# Nanobody design against a Bacteroidota response regulator

The target was a response regulator from Bacteroidota, or possibly one domain of it: MSSAIKILLADDDKEDQLILSDAFEQIGITNVVHFVDNGENALRHLEQCYVENALPQLIILDLNMPRMNGTQTLRLAKKDERFKHIPIIIYSTSLNNIEKDECIRLGAHSYIIKPLTFSEYVKSAQYFYNLCSTN

The starting nanobody, numbered sequentially rather than by an antibody scheme, was: QVQLVESGGGLVRPGGSLRLSCAASGSIARFYSVGWYRQAPGKQRELVARIFSDGKKFYADSVKGRFTISRDNAKNAVYLQMNSLKPEDTAVYYCNAAEVSGSLIQYWGQGTQVTVSS

Every structure and outcome described here was computed, and none comes from a binding measurement.

1. R50P, in the nanobody's CDR2, was inferior to the starting design by the score. Neither sequence could be placed on the target with confidence, so there were no reliable contacts to compare. Proline removes a charge and restricts the backbone, but whether either mattered was unclear.

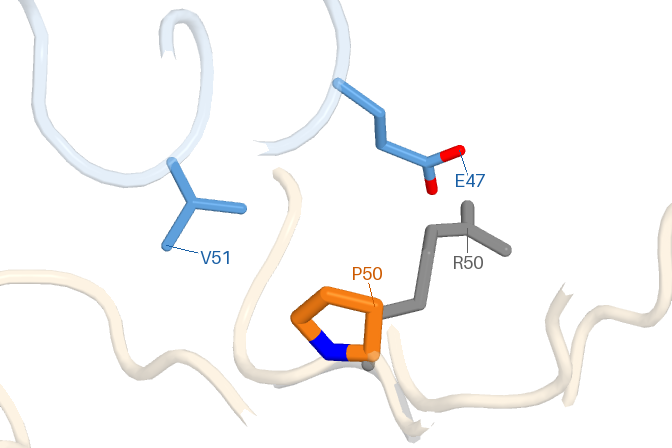
R50P near target E47 and V51, with the earlier binder overlaid on the variant's pose and, as in all close-ups, the old side chain gray, the new one orange and target residues blue. These views use one predicted model apiece and draw its polar contacts as dashes; only those that persist from model to model count as bonds in the text.

2. S33L/R50Y also scored below the start. It put a larger, nonpolar side chain in CDR1 and an aromatic ring in place of the CDR2 arginine. The binding position remained uncertain, leaving no structural explanation.

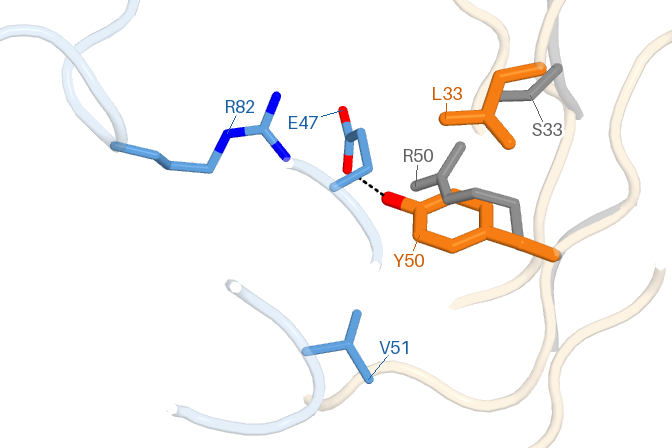
S33L/R50Y near target E47, V51 and R82, with the earlier binder overlaid on the variant's pose.

3. R50K/V100P was likewise inferior by the score. Lysine preserved the positive charge at position 50, while proline constrained CDR3. Again no dependable pose emerged, and the starting sequence remained the best design so far.

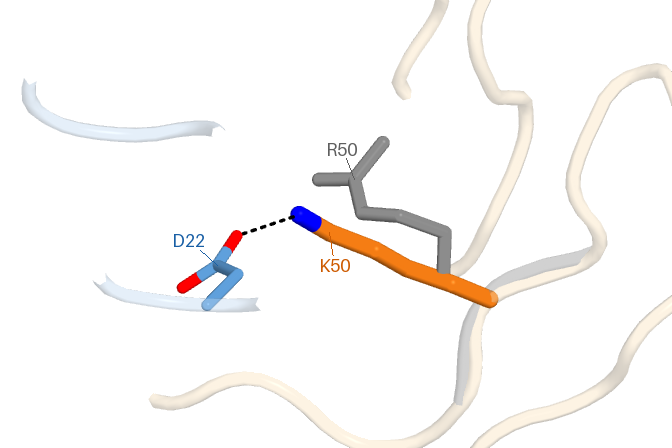
R50K near target D22, with the earlier binder overlaid on the variant's pose.

4. With Y32N, in CDR1, the modelled interface improved greatly. The nanobody now had a credible pose, in which N32 packed against L18 on a target helix. The smaller side chain may have let the loop approach more closely than tyrosine allowed, although there was no trustworthy earlier pose to check this against. Y32N was carried forward.

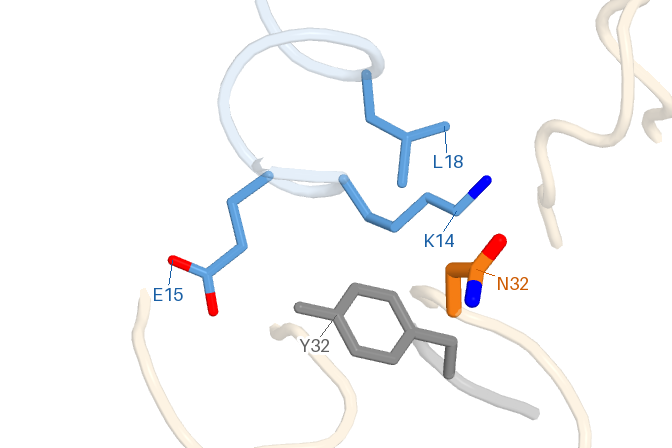
Y32N with target K14, E15 and L18.

5. K56T/V100S/S103R was far inferior by the score, and the pose became uncertain again. In the best design so far, K56 of CDR2 had packed against target E15 and formed a salt bridge with it. In CDR3, V100 had hydrogen-bonded to target K14 through the backbone and packed against target Q17, L18 and F35, while S103 only grazed F35. Small, polar serine would cover that largely nonpolar patch poorly, but any of the three replacements could have contributed. None was kept.

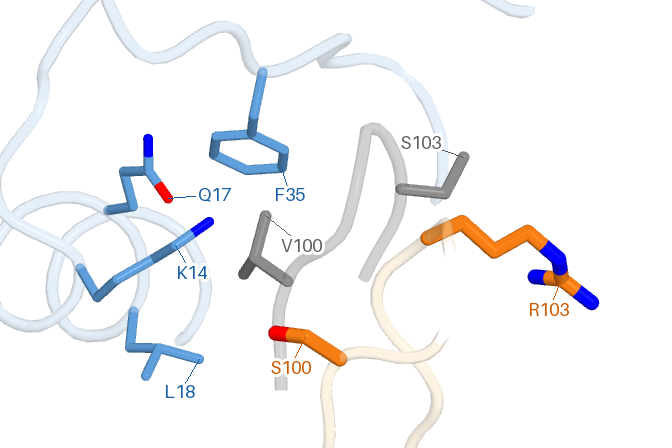
V100S and S103R overlaid on the earlier design's pose, with target K14, Q17, L18 and F35.

6. N32D/Q106R gave stronger predicted binding. Binder residue 32 exchanged its contact with target L18 for packing and a salt bridge with target K14. In CDR3, Q106 had scarcely reached target E25, whereas R106 packed against it, formed salt bridges with target D22 and E25, and hydrogen-bonded to the backbone of target S21. Each replacement thus set an opposite charge against a charged part of the helix, a plausible source of the gain, though their shares could not be separated. Both were carried forward.

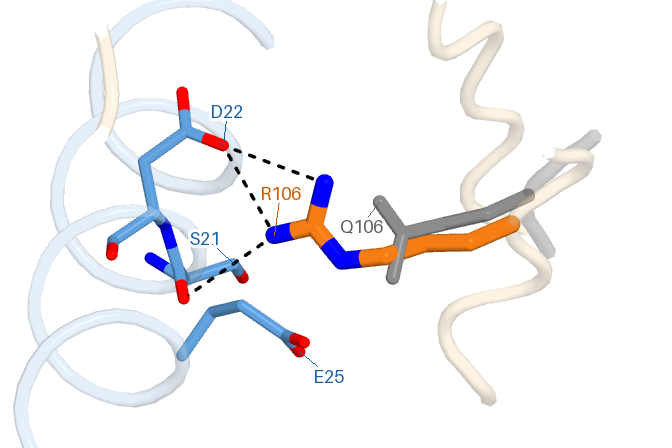
Q106R with target S21, D22 and E25.

7. With F58E/V100F, the modelled interface deteriorated sharply. F58, in CDR2, had rested on a hydrophobic patch formed by target I19, F118 and Y121. Glutamate gave up that packing and brought a negative charge close to target E15. F100 packed against target K14, Q17 and L18 but lacked valine's contact with F35 and its backbone hydrogen bond. The pose also shifted, and the binder's framework residue L47 lost its contacts with target D22 and Q26. Charge repulsion and an awkwardly large ring were both possible causes, and the variant was dropped.

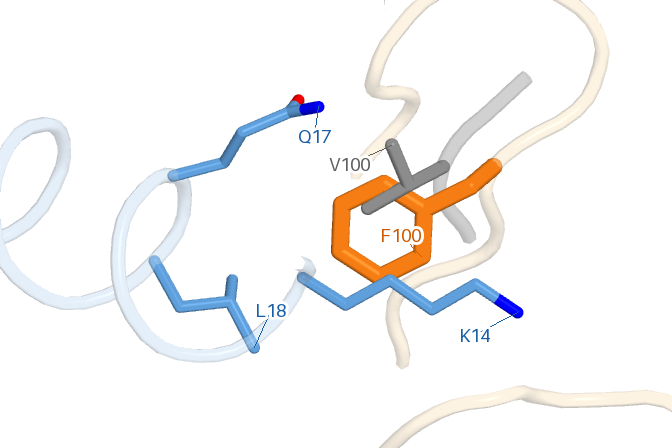
V100F with target K14, Q17 and L18, the earlier binder overlaid on the variant's pose.

8. Predicted binding was much weaker for S33W/V100T/G102P. W33 pressed against target Q17 and L18, where serine had only brushed L18, and T100 packed on Q17 alone. Binder G102 had made backbone hydrogen bonds with H34 and F35 on a target strand, but P102 paired with target D37 instead. Proline has no backbone NH to donate, so it may have disturbed the original pairing. As the pose moved, binder F52 and F58 lost target I19 and Y121, respectively. All three replacements were discarded.

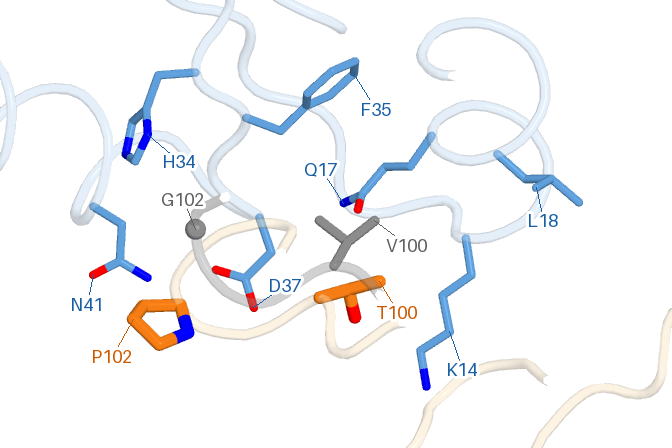
V100T and G102P with target K14, Q17, L18, H34, F35, D37 and N41.

9. S33T alone was far inferior by the score. Threonine adds just one methyl group, and it turned the binder's faint contact with target L18 into real packing. The contacts did not explain so large a loss. A branched side chain might crowd this position or alter the loop's shape, but the firmer lesson was that more contact need not mean a better design. S33 stayed.

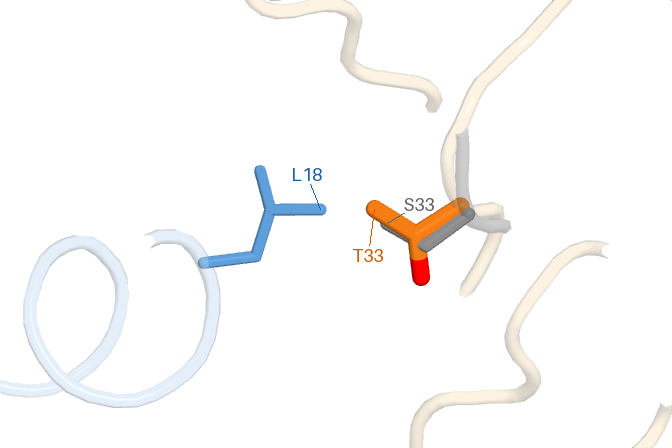
S33T with target L18.

10. K56S left the score essentially unchanged. Lysine's packing and salt bridge with target E15 gave way to a hydrogen bond from serine to the same residue. A short polar partner apparently served E15 about as well as a positive charge, which suggested that losing the salt bridge was not enough to explain variant 5. The best design so far retained K56.

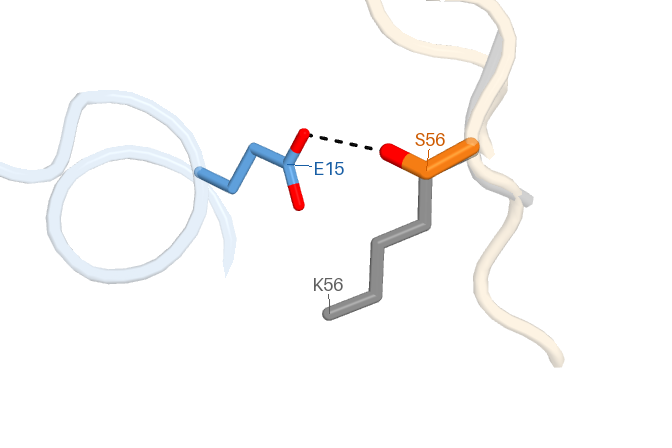
K56S with target E15.

11. The modelled interface deteriorated with S33Q/F58D/V100I. Q33 packed on target L18 and hydrogen-bonded to target D22, but D58 made no stable contact where phenylalanine had covered the hydrophobic patch. I100 packed against target K14, Q17 and L18, without valine's F35 contact or backbone hydrogen bond. Binder F52 also lost target I19. The variant repeated two features of earlier losses, a larger residue at 33 and an acid at 58, without isolating either, and was not kept.

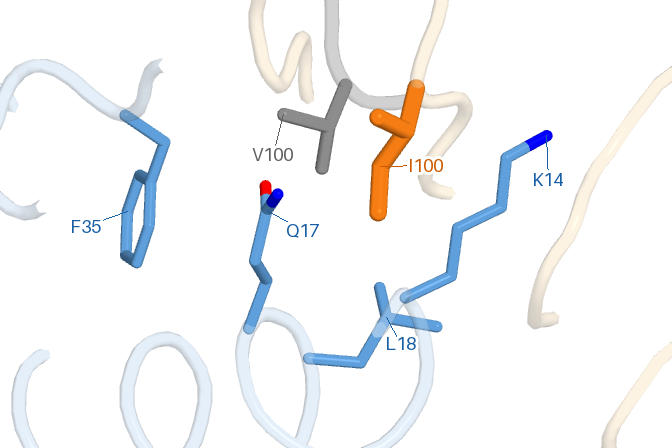
V100I with target K14, Q17, L18 and F35.

12. F58L scored about level with the best design so far. Leucine held on to target F118 but not I19 or Y121. Elsewhere, binder D61 lost its hydrogen bonds to target F118 and S119, and V100 gained packing on target K14 while losing F35. Binder L104 picked up target Q17 and L18. An aromatic ring therefore seemed unnecessary at 58, at least with a hydrophobic substitute. With no gain, F58 remained.

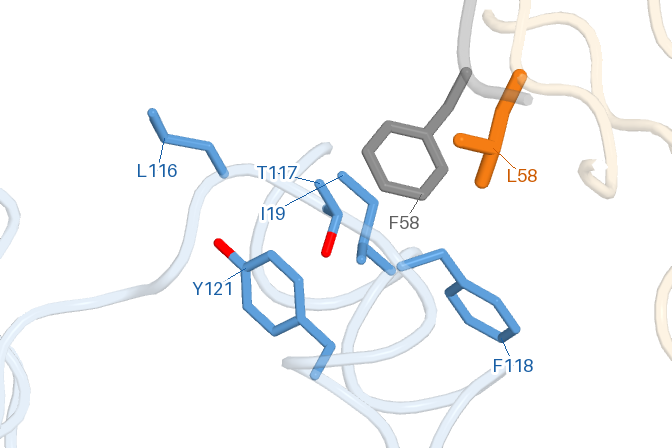
F58L with target I19, L116, T117, F118 and Y121.

13. F58L/V100L/L104V was superior by the score. L58 now packed on both I19 and F118 of the target. L100 lacked valine's backbone hydrogen bond but spanned target K14, Q17, L18 and F35. Also in CDR3, V104 contacted target L18, S21 and F35, where leucine had packed only on S21. Binder R106 gained a hydrogen bond to S21, while D32 lost its packing on K14. Since F58L alone had been neutral, the gain probably involved the CDR3 pair, which together filled the space between the target's helix and strand. All three were carried forward.

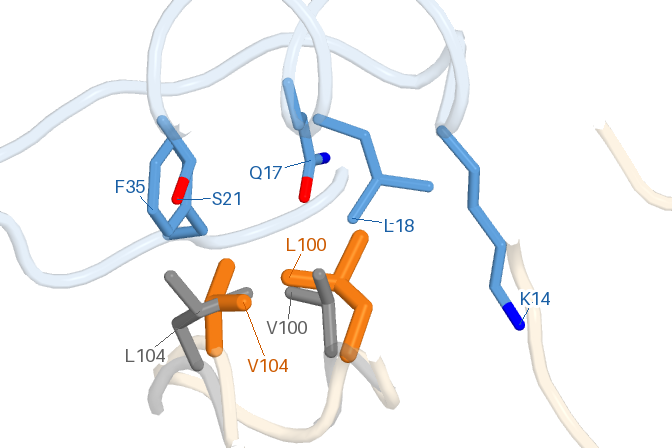
V100L and L104V with target K14, Q17, L18, S21 and F35.

14. D54S/K56S/S103I strengthened predicted binding further. Binder D54, in CDR2, had sat near the like-charged target E15, and now S54 and S56 both hydrogen-bonded to that glutamate. I103 lightly touched target I5, V33, H34 and F35, where serine had grazed only F35, and binder D32 regained its packing on K14. Because K56S had been neutral by itself, relief of repulsion at 54 was a reasonable explanation, though I103 may have helped too. This became the best design so far.

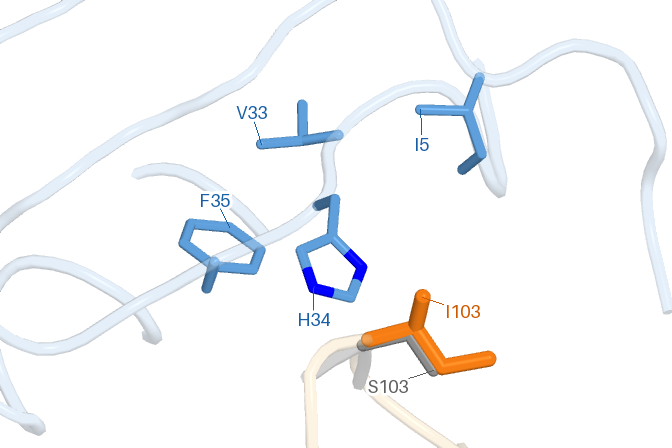
S103I with target I5, V33, H34 and F35.

15. L100R/I103T/R106Y made no real difference to the score. R100 kept the contact with target F35 and traded leucine's other packing for a hydrogen bond to target Q17 and a salt bridge with target D37. T103, like isoleucine, touched the target only lightly. Y106 lost arginine's salt bridges but hydrogen-bonded to target S21 and D22 and still packed on E25. Either the new contacts were about as good as the old, or gains and losses cancelled. The replacements were not adopted.

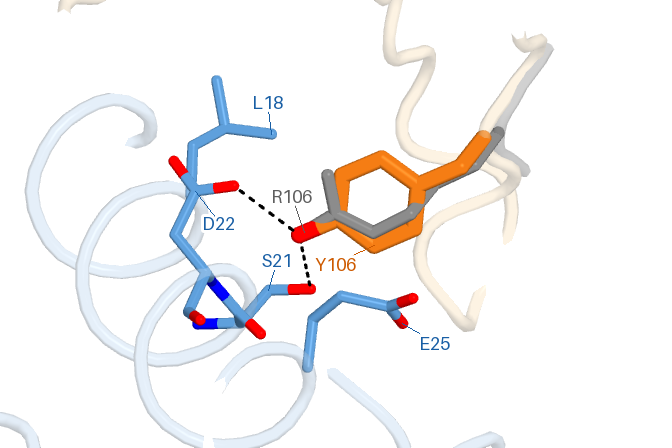
R106Y with target L18, S21, D22 and E25.

16. D32T weakened predicted binding. Threonine packed on target L18, as asparagine once had, and gave up aspartate's packing and salt bridge with target K14. Binder R106 also lost its packing on target D22. This single replacement supported the inference that a negative charge facing K14 was worth more than a neutral contact with L18, and D32 stayed.

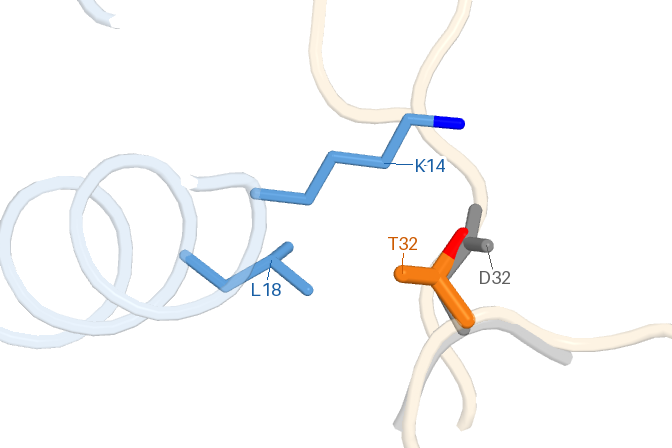
D32T with target K14 and L18.

The best design overall was variant 14, which carried Y32D/D54S/K56S/F58L/V100L/S103I/L104V/Q106R. It was far superior to the start by the score and had a confidently predicted interface.

Its sequence was: QVQLVESGGGLVRPGGSLRLSCAASGSIARFDSVGWYRQAPGKQRELVARIFSSGSKLYADSVKGRFTISRDNAKNAVYLQMNSLKPEDTAVYYCNAAELSGIVIRYWGQGTQVTVSS

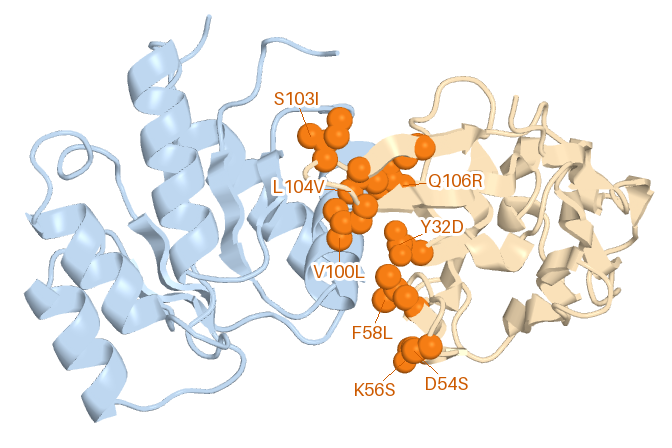
The whole final complex, with the target pale blue, the binder pale orange and the side chains that differ from the start as orange spheres.

The predictions favored a binder that matched the charges along the target's K14 to Q26 helix. Aspartate at binder position 32 suited target K14, and serines at 54 and 56 suited E15. Arginines at 50 and 106 paired with target D22, with R106 also reaching E25, although tyrosine at 106 was tolerated in one combination. Framework residues Y37, Q44, E46, L47 and W108 added contacts around target D22, E25 and Q26, and binder D61 hydrogen-bonded to target S119.

For the nonpolar surfaces, the predictions favored binder F52 against target L18 and I19, leucine or phenylalanine at 58 against I19 and F118, and L100 with V104 over L18 and F35. Arginine at 100 was also tolerated in combination, and binder G102 supplied backbone pairing with the target's strand. The clearest things to avoid were tyrosine at binder position 32 and threonine at 32 or 33. On evidence from combined replacements only, the predictions also argued against other large residues at 33, acids at 54 or 58, serine, threonine or phenylalanine at 100, and proline at 102.